Q: The target is an SCP2 domain-containing protein from Triparma, possibly just one domain of it: MSNVDAIFLKIKEALISSNGAKLTRKFPGSCKFIVDCKGSTKILRISLKAKPIVVETGGDAEEKSDLVVTCSDDTFVKLFDGSLKPQQAFVKKLIKIKGKMSLAMKLQAVVKGVRMYGTRAKL

The starting antibody Fv, numbered sequentially along each chain, is: VH: QVQLVQSGAEVKKPGSSVKVSCKASGGTFSDYFISWVRQAPGQGLEWMGGIFPILGIINYAQKFQGRVTITADESTSTAYMELSSLRSEDTAVYYCARKGTDDSDFEFWGQGTLVTVSS VL: DIQMTQSPSSLSASVGDRVTITCRASQSIYYLLNWYQQKPGKAPKLLIYAADSLESGVPSRFSGSGSGTDFTLTISSLQPEDFATYYCQQDADFPFTFGQGTKVEIK

Predicted structure:
């Protein structure tokens, strides 16, 4: 299992967990993560306004989402382990963000919440 | 503790401009959304616009489009709101606010800046 | 723009009363609704975010409910320090508009 696959699973577990409602309610939209894994592509699709919510790997890179985030596998891992701040990643063009900017603002809170989910579970 | 400290009250003539500053002490600006909100005497709160420096997002309410400019200086942790072509109905208290990012982050408001527009 | 309509515009109540304030959005804002308290001469104070999440340090007598277009702020047992004006605000989409406010007066 690659580090990207492990993070995708962690995102899914956090969002469907009993505490996930706080995260899902903060992001009324759909988001696609497109991660370049050294020449291959891994995709995570999330829709938190759907009932039931959608958290699925794979799919068509051309399928529409309200927000699309594109980065390398190294960048993706660092964002979700906290060693790279979203500000640094965006300014250095290590991530590309397309779509509705009011949703882009809300994604930061979701990413932080997913990261803290794993930390809290160890307690 | 984070504080947002705004510049002092101003008296302006119609047709002039005002620039209000909002400085964060004990904290940062660049990774937070900063809103500007005004309140005319005896009236409700009115959202004017905001800036999220980390993503390069700037948005203005349509009512103020063309008259308002919101900027941030990360080196001084200071946001600015400039309102031009002032009218008497622009007399208000102007607030800045730094929005919280999650459950562990507080929202902070500046003390407000009274801008009086009179001839 | 998403328009926010509060009701009532003002009310008077006694200490210990249950107070309910409503807010309606002109289109669905999901759960993205904030409640603020403002006392005369002071900046607004965030009470509730995401419709029903209590801001840290806010007394538990304050609660929020609702989703979509209809939202409610409840004060379960009104206290003398709750004399203030209350505002709802949506932060689902720009511009992040406020309701017109509800003034709560203590008898």
């Amino acid at each position: 299992m690659s580090n990207v696959d492990a993070i995708f699973l962690k995102i899914k577990e956090a969002l469907i967990s009993s505490n996930g409602a706080k995260l899902t309610r903060k992001f009324p939209g759909s988001c696609k993560f497109i991660v370049d894994c050294k020449g291959s592509t891994k995709i995570l699709r999330i829709s938190l306004k759907a009932k039931p919510i959608v958290v699925e790997t794979g799919g068509d890179a051309e399928e529409k989402s309200d927000l699309v985030v594109t980065c390398s596998d190294d960048t993706f891992v660092k964002l979700f382990d906290g060693s790279l701040k979203p500000q640094q990643a965006f300014v250095k063009k290590l991530i590309k963000i397309k779509g509705k900017m009011s949703l882009a603002m809300k994604l930061q809170a979701v990413v932080k919440g997913v990261r803290m989910y794993g930390t809290r579970a160890k307690l | 503790q984070v504080q947002l400290v705004q510049s002092g009250a101003e008296v302006k003539k119609p047709g002039s401009s005002v620039k209000v500053s909002c400085k964060a002490s004990g904290g940062t600006f660049s990774d937070y959304f900063i809103s500007w909100v005004r309140q005319a005497p005896g009236q409700g709160l009115e959202w004017m616009g905001g800036i999220f420096p980390i993503l390069g997002i700037i948005n203005y309410a349509q009512k103020f489009q063309g008259r308002v400019t919101i900027t941030a200086d990360e080196s001084t942790s200071t946001a600015y709101m400039e309102l031009s072509s002032l009218r008497s109905e622009d007399t208000a208290v102007y607030y800045c606010a730094r929005k919280g990012t999650d459950d562990s982050d507080f929202e902070f408001w500046g003390q407000g800046t009274l801008v009086t527009v009179s001839s | 723009d998403i328009q926010m309509t509060q009701s009532p515009s003002s009310l008077s109540a006694s200490v210990g009363d249950r107070v309910t304030i409503t807010c309606r959005a002109s289109q669905s804002i999901y759960y993205l609704l904030n409640w603020y308290q403002q006392k005369p001469g002071k900046a607004p104070k965030l009470l509730i975010y995401a419709a029903d999440s209590l801001e840290s340090g806010v007394p538990s007598r304050f609660s929020g409910s609702g989703s979509g277009t209809d939202f409610t702020l409840t004060i379960s047992s009104l206290q003398p320090e709750d004399f203030a004006t209350y505002y709802c605000q949506q932060d689902a989409d720009f511009p992040f508009t406020f309701g017109q406010g509800t003034k709560v007066e203590i008898k």

A: Every structure and binding outcome here is a computed prediction, with nothing measured.

Q: Do heavy L55→M and light Y31→V together reduce the predicted affinity for the target?

A: Yes, they reduce it. In the parent sequence, heavy L55 in CDR-H2 rests against target F90, and light Y31 in CDR-L1 lies along target R25. Methionine is more flexible than leucine, and valine lacks tyrosine's broad ring. The variant cannot be placed reliably on the target, and either edit could be responsible.

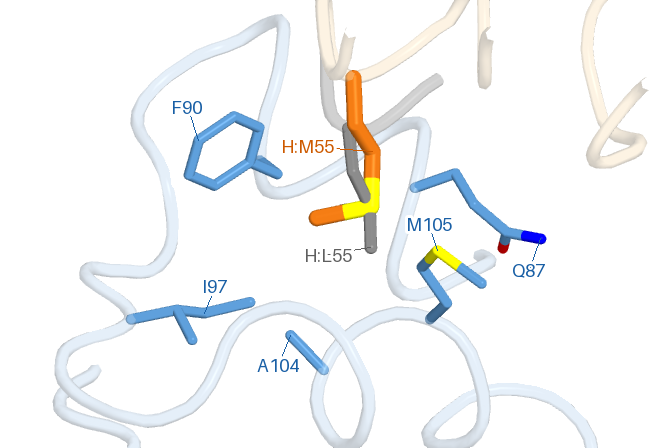
Heavy L55→M near target Q87, F90 and M105, with the old side chain gray, the new one orange and target residues blue. Only one of the repeated predictions is pictured each time, with dashes for its possible hydrogen bonds; the description keeps to bonds found in a majority of the models.

Q: Is the interaction likely to be reinforced by heavy L55→R with heavy G56→R?

A: No, it is likely undermined, and badly. Heavy G56 has no consistent target contact, while L55 meets the hydrophobic ring of target F90. No dependable binding arrangement emerges with the arginines. Positive charge may suit this greasy patch poorly, or the loop may need glycine's flexibility.

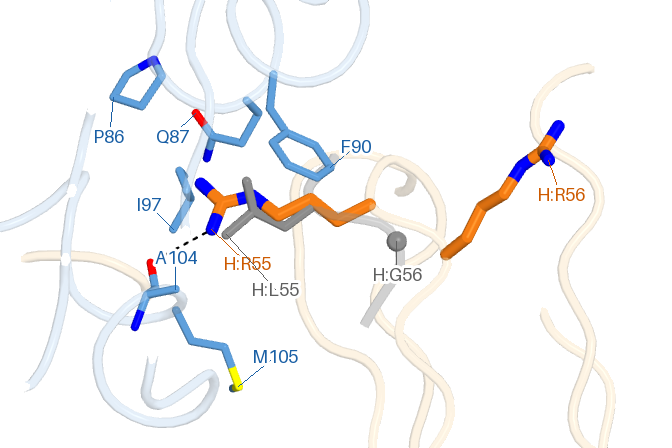
Heavy L55→R and G56→R near target Q87, F90, I97 and M105.

Q: Is the light Y31→R variant a poorer binder than the parent sequence?

A: Yes, it is predicted to be much poorer, and its position on the target is uncertain. The edit removes the ring lying against target R25 and brings a like charge near that arginine, both plausible costs.

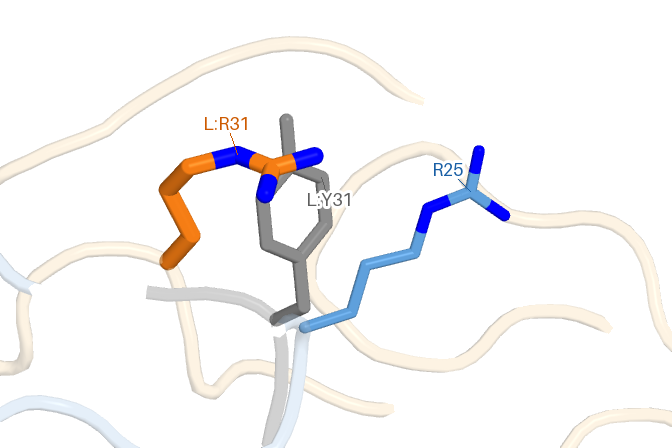
Light Y31→R beside target R25.

Q: Can I order light Y31→D without worrying about losing binding?

A: No, predicted binding drops sharply. Aspartate could in principle pair with target R25, but no trustworthy complex appears. Since both charges fare badly here, the likelier need is tyrosine's flat surface against the arginine.

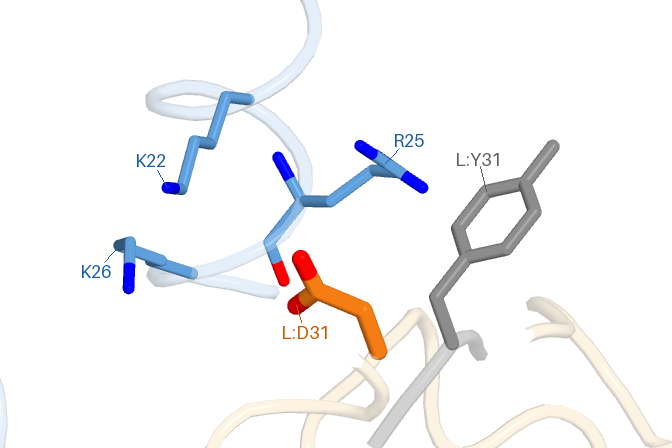
Light Y31→D near target K22, R25 and K26.

Q: Does heavy I54→A reduce the predicted affinity?

A: No, it raises it. Isoleucine at this CDR-H2 position touches Q87 on a target helix, and alanine keeps that contact. The contacts alone do not explain the gain, though a smaller side chain may sit more easily beside the polar glutamine. The edit joins the parent sequence.

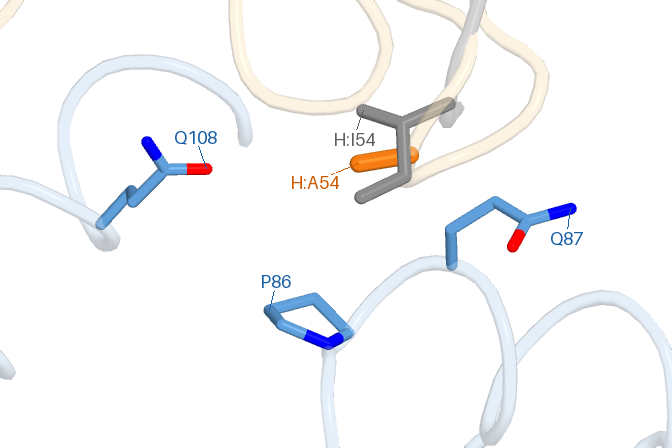
Heavy I54→A near target P86, Q87 and Q108.

Q: Is the interaction likely to be reinforced by heavy D105→W?

A: No, it is likely left about as is. The CDR-H3 aspartate makes no regular target contact, whereas tryptophan reaches target M105. Heavy D103 also settles against target K26, and light D91 gains a salt bridge with target K106. These additions bring no clear predicted benefit, so the edit is not kept.

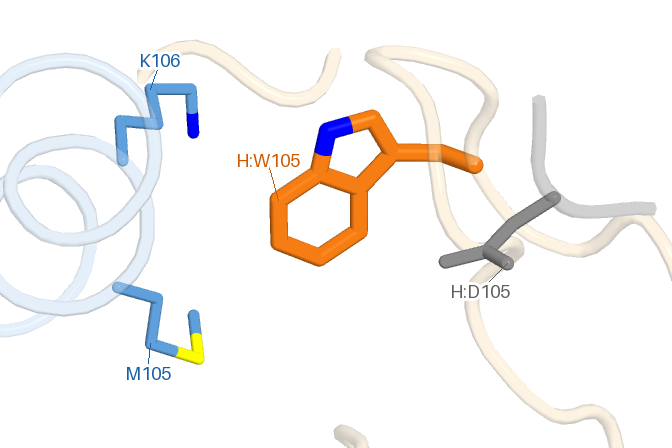
Heavy D105→W near target M105 and K106, with the old binder laid onto the new pose.

Q: Is the light F94→L variant a poorer binder than the parent sequence?

A: Yes, much poorer in the prediction. This CDR-L3 phenylalanine covers target M101, S102 and M105, all along a helix. With leucine, the binding geometry is unresolved. Hydrophobicity alone seems insufficient, and the ring's size and shape probably matter.

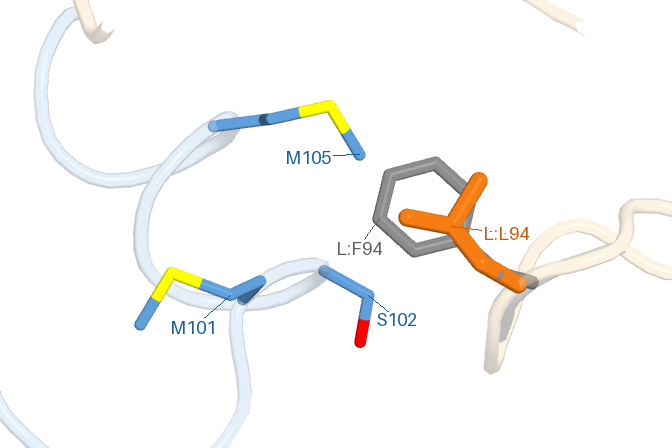
Light F94→L near target M101, S102 and M105.

Q: Can I order heavy D102→H without worrying about losing binding?

A: No, binding is expected to fall steeply. Heavy D102 in CDR-H3 forms a salt bridge with target K112. Histidine has no negative charge to offer the lysine, which may be why the variant finds no convincing fit.

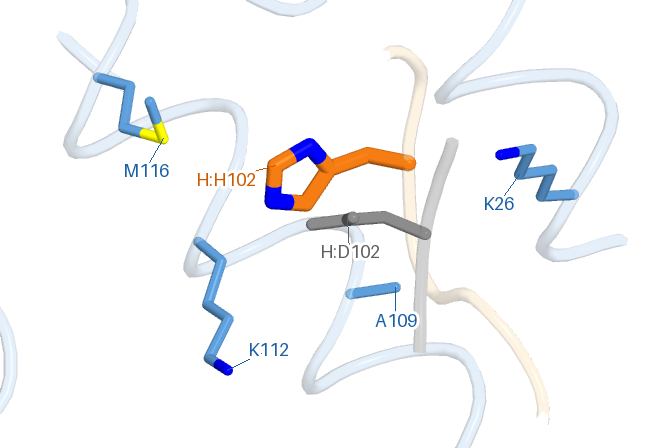
Heavy D102→H near target K26, A109 and K112.

Q: Does heavy D102→F reduce the predicted affinity?

A: Yes, it reduces it, though less than histidine does. The ring lies against target A109, K112 and G113, and heavy F52 picks up target Q108, but the salt bridge is gone. Both replacements suggest that the charge matters, with hydrophobic contact making up only part of its loss.

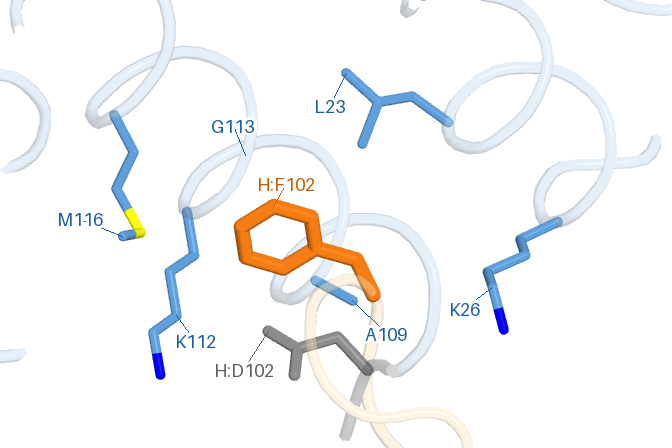
Heavy D102→F near target A109, K112 and G113.

Q: Is the interaction likely to be reinforced by heavy D103→E?

A: No, it likely stays much the same. The CDR-H3 aspartate forms salt bridges with target K22 and K26. The longer glutamate leans on K22 and keeps that bridge, but loses the one to K26. Either acid appears acceptable here, and the parent sequence retains aspartate.

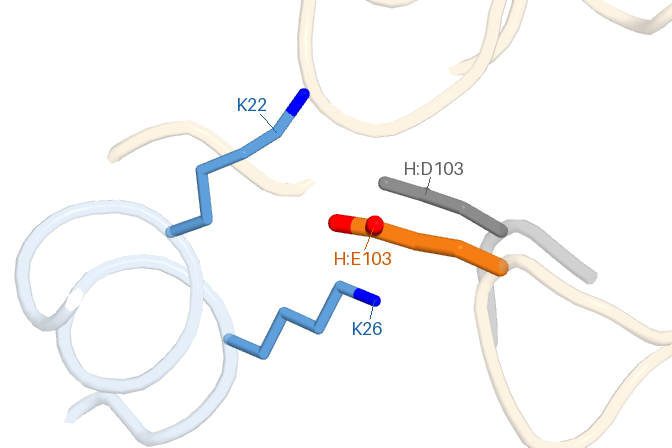
Heavy D103→E near target K22 and K26.

Q: Is the light Y30→T variant a poorer binder than the parent sequence?

A: Yes, it is modelled as far poorer. This CDR-L1 tyrosine sits against P28 in a target loop, and aromatic rings pair well with proline. Threonine is probably too short to replace that surface, and the variant has no reliable placement.

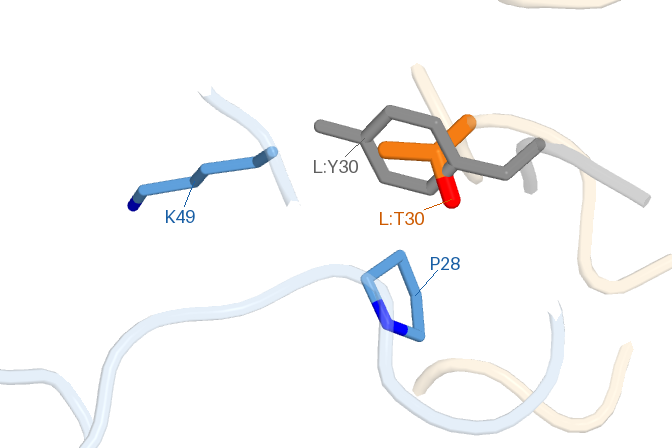
Light Y30→T near target P28 and K49.

Q: Can I order light A92→L without worrying about losing binding?

A: Yes, predicted binding improves greatly. In CDR-L3, the alanine's backbone hydrogen-bonds to target S102, while the leucine's bonds to target K106 instead. That switch does not obviously explain so large a gain. The larger side chain may fill space near target P28 or steady its own loop. The edit is carried forward alongside heavy I54→A.

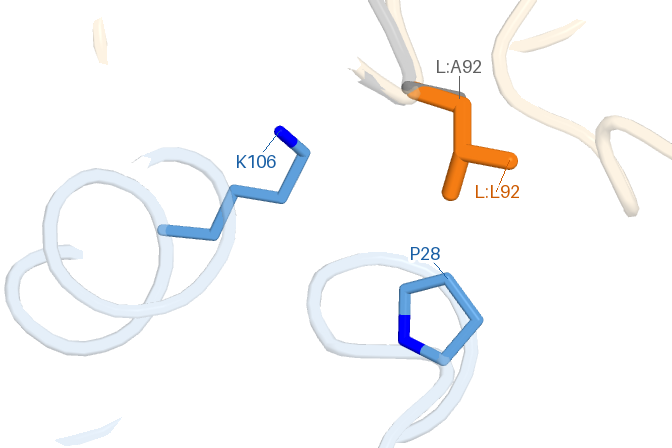
Light A92→L near target P28 and K106.

Q: Does heavy P53→I reduce the predicted affinity?

A: Yes, by a large margin. The proline only grazes target Q87, and isoleucine has no lasting target contact, although heavy L55 gains contact with target F90. Such small changes hardly account for the drop. Proline's rigid backbone may hold CDR-H2 in a useful shape.

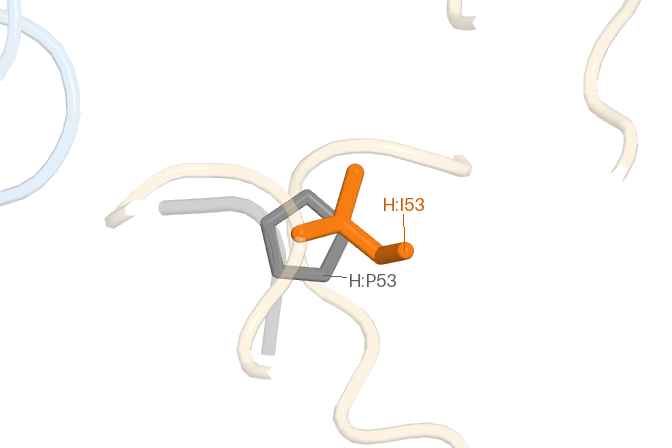
Heavy P53→I, with no target residue close enough to be drawn.

Q: Is the interaction likely to be reinforced by heavy A54→F?

A: No, it is likely undermined. Alanine touches target Q87, and phenylalanine extends to P86 and Q108 as well, but heavy L55 loses its contact with target I97. Alanine is favored over both isoleucine and phenylalanine, which suggests that bulk here disturbs how the loop sits.

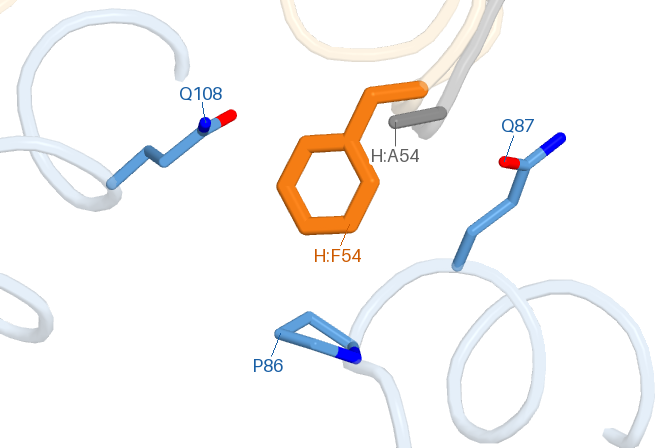
Heavy A54→F near target P86, Q87 and Q108.

Q: Is the variant with heavy I58→L and light L32→Q a poorer binder than the parent sequence?

A: No, it is predicted to be a better one. Neither residue at heavy 58, in CDR-H2, holds a target contact. Light L32 in CDR-L1 rests against target P28 and K106. Glutamine keeps the P28 contact while hydrogen-bonding to K106 and the backbone of target R25, so an amide plausibly suits this partly polar spot.

Elsewhere, heavy D31 gains hydrogen bonds to target Q87 and Q88. Heavy L55 loses touch with target I97 and A104, and heavy E74 loses its hydrogen bond to Q87. Neither edit is tested alone, so the credit is shared, and both are kept.

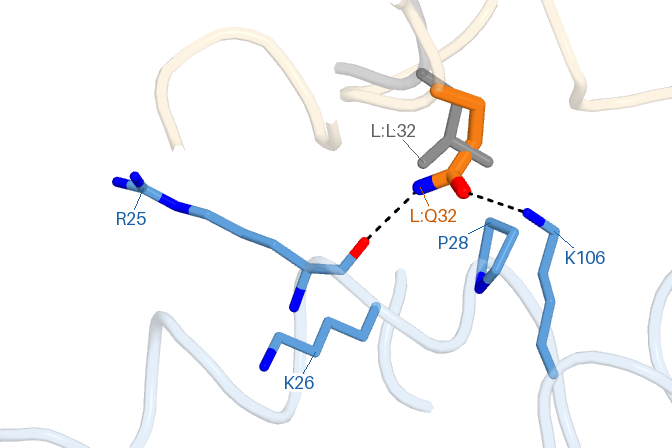
Light L32→Q near target R25, K26, P28 and K106.

Q: Which design comes out best overall?

A: The one combining heavy I54→A, heavy I58→L, light L32→Q and light A92→L. It has a confidently modelled interface and is predicted to bind far better than the starting design.

Its sequence is: VH: QVQLVQSGAEVKKPGSSVKVSCKASGGTFSDYFISWVRQAPGQGLEWMGGIFPALGILNYAQKFQGRVTITADESTSTAYMELSSLRSEDTAVYYCARKGTDDSDFEFWGQGTLVTVSS VL: DIQMTQSPSSLSASVGDRVTITCRASQSIYYQLNWYQQKPGKAPKLLIYAADSLESGVPSRFSGSGSGTDFTLTISSLQPEDFATYYCQQDLDFPFTFGQGTKVEIK

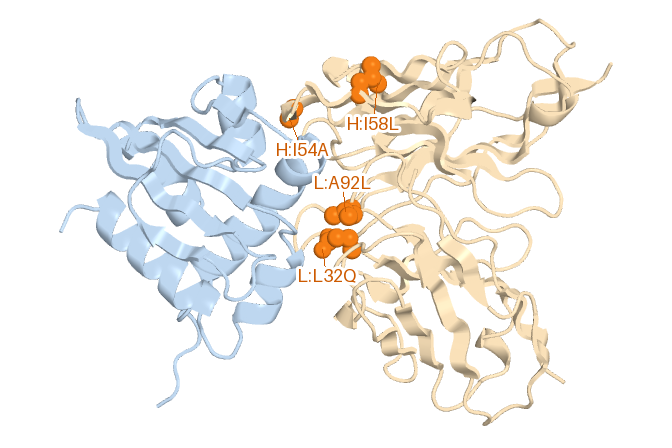
The whole final complex, with the target pale blue, the binder pale orange and side chains that differ from the start as orange spheres.

Q: What does this target want from a binder?

A: The predictions favor hydrophobic cover for the patch around target F90, M101 and M105. Heavy F33, F52, L55 and I57 and light F96 supply it, with the ring of light F94 against neighboring S102. Near target R25 and P28, they favor tyrosines at light 30 and 31 and leucine at light 92, which touches P28 in the final model. Glutamine at light 32 fits there too, though its support comes from a paired edit.

The target's basic residues call for acids. Heavy D102 pairs with K112, heavy D103 with K26, light D52 with R25, light D91 with K106 and light D93 with K100. Of these positions, only heavy 102 and 103 are varied: the first appears to need its charge, and the second accepts either acid.

Beside target Q87, the predictions favor proline at heavy 53 and a small residue at heavy 54. They argue against replacing the rings at light 30, 31 and 94, putting arginines at heavy 55 and 56 together, or adding bulk merely to touch more of the target.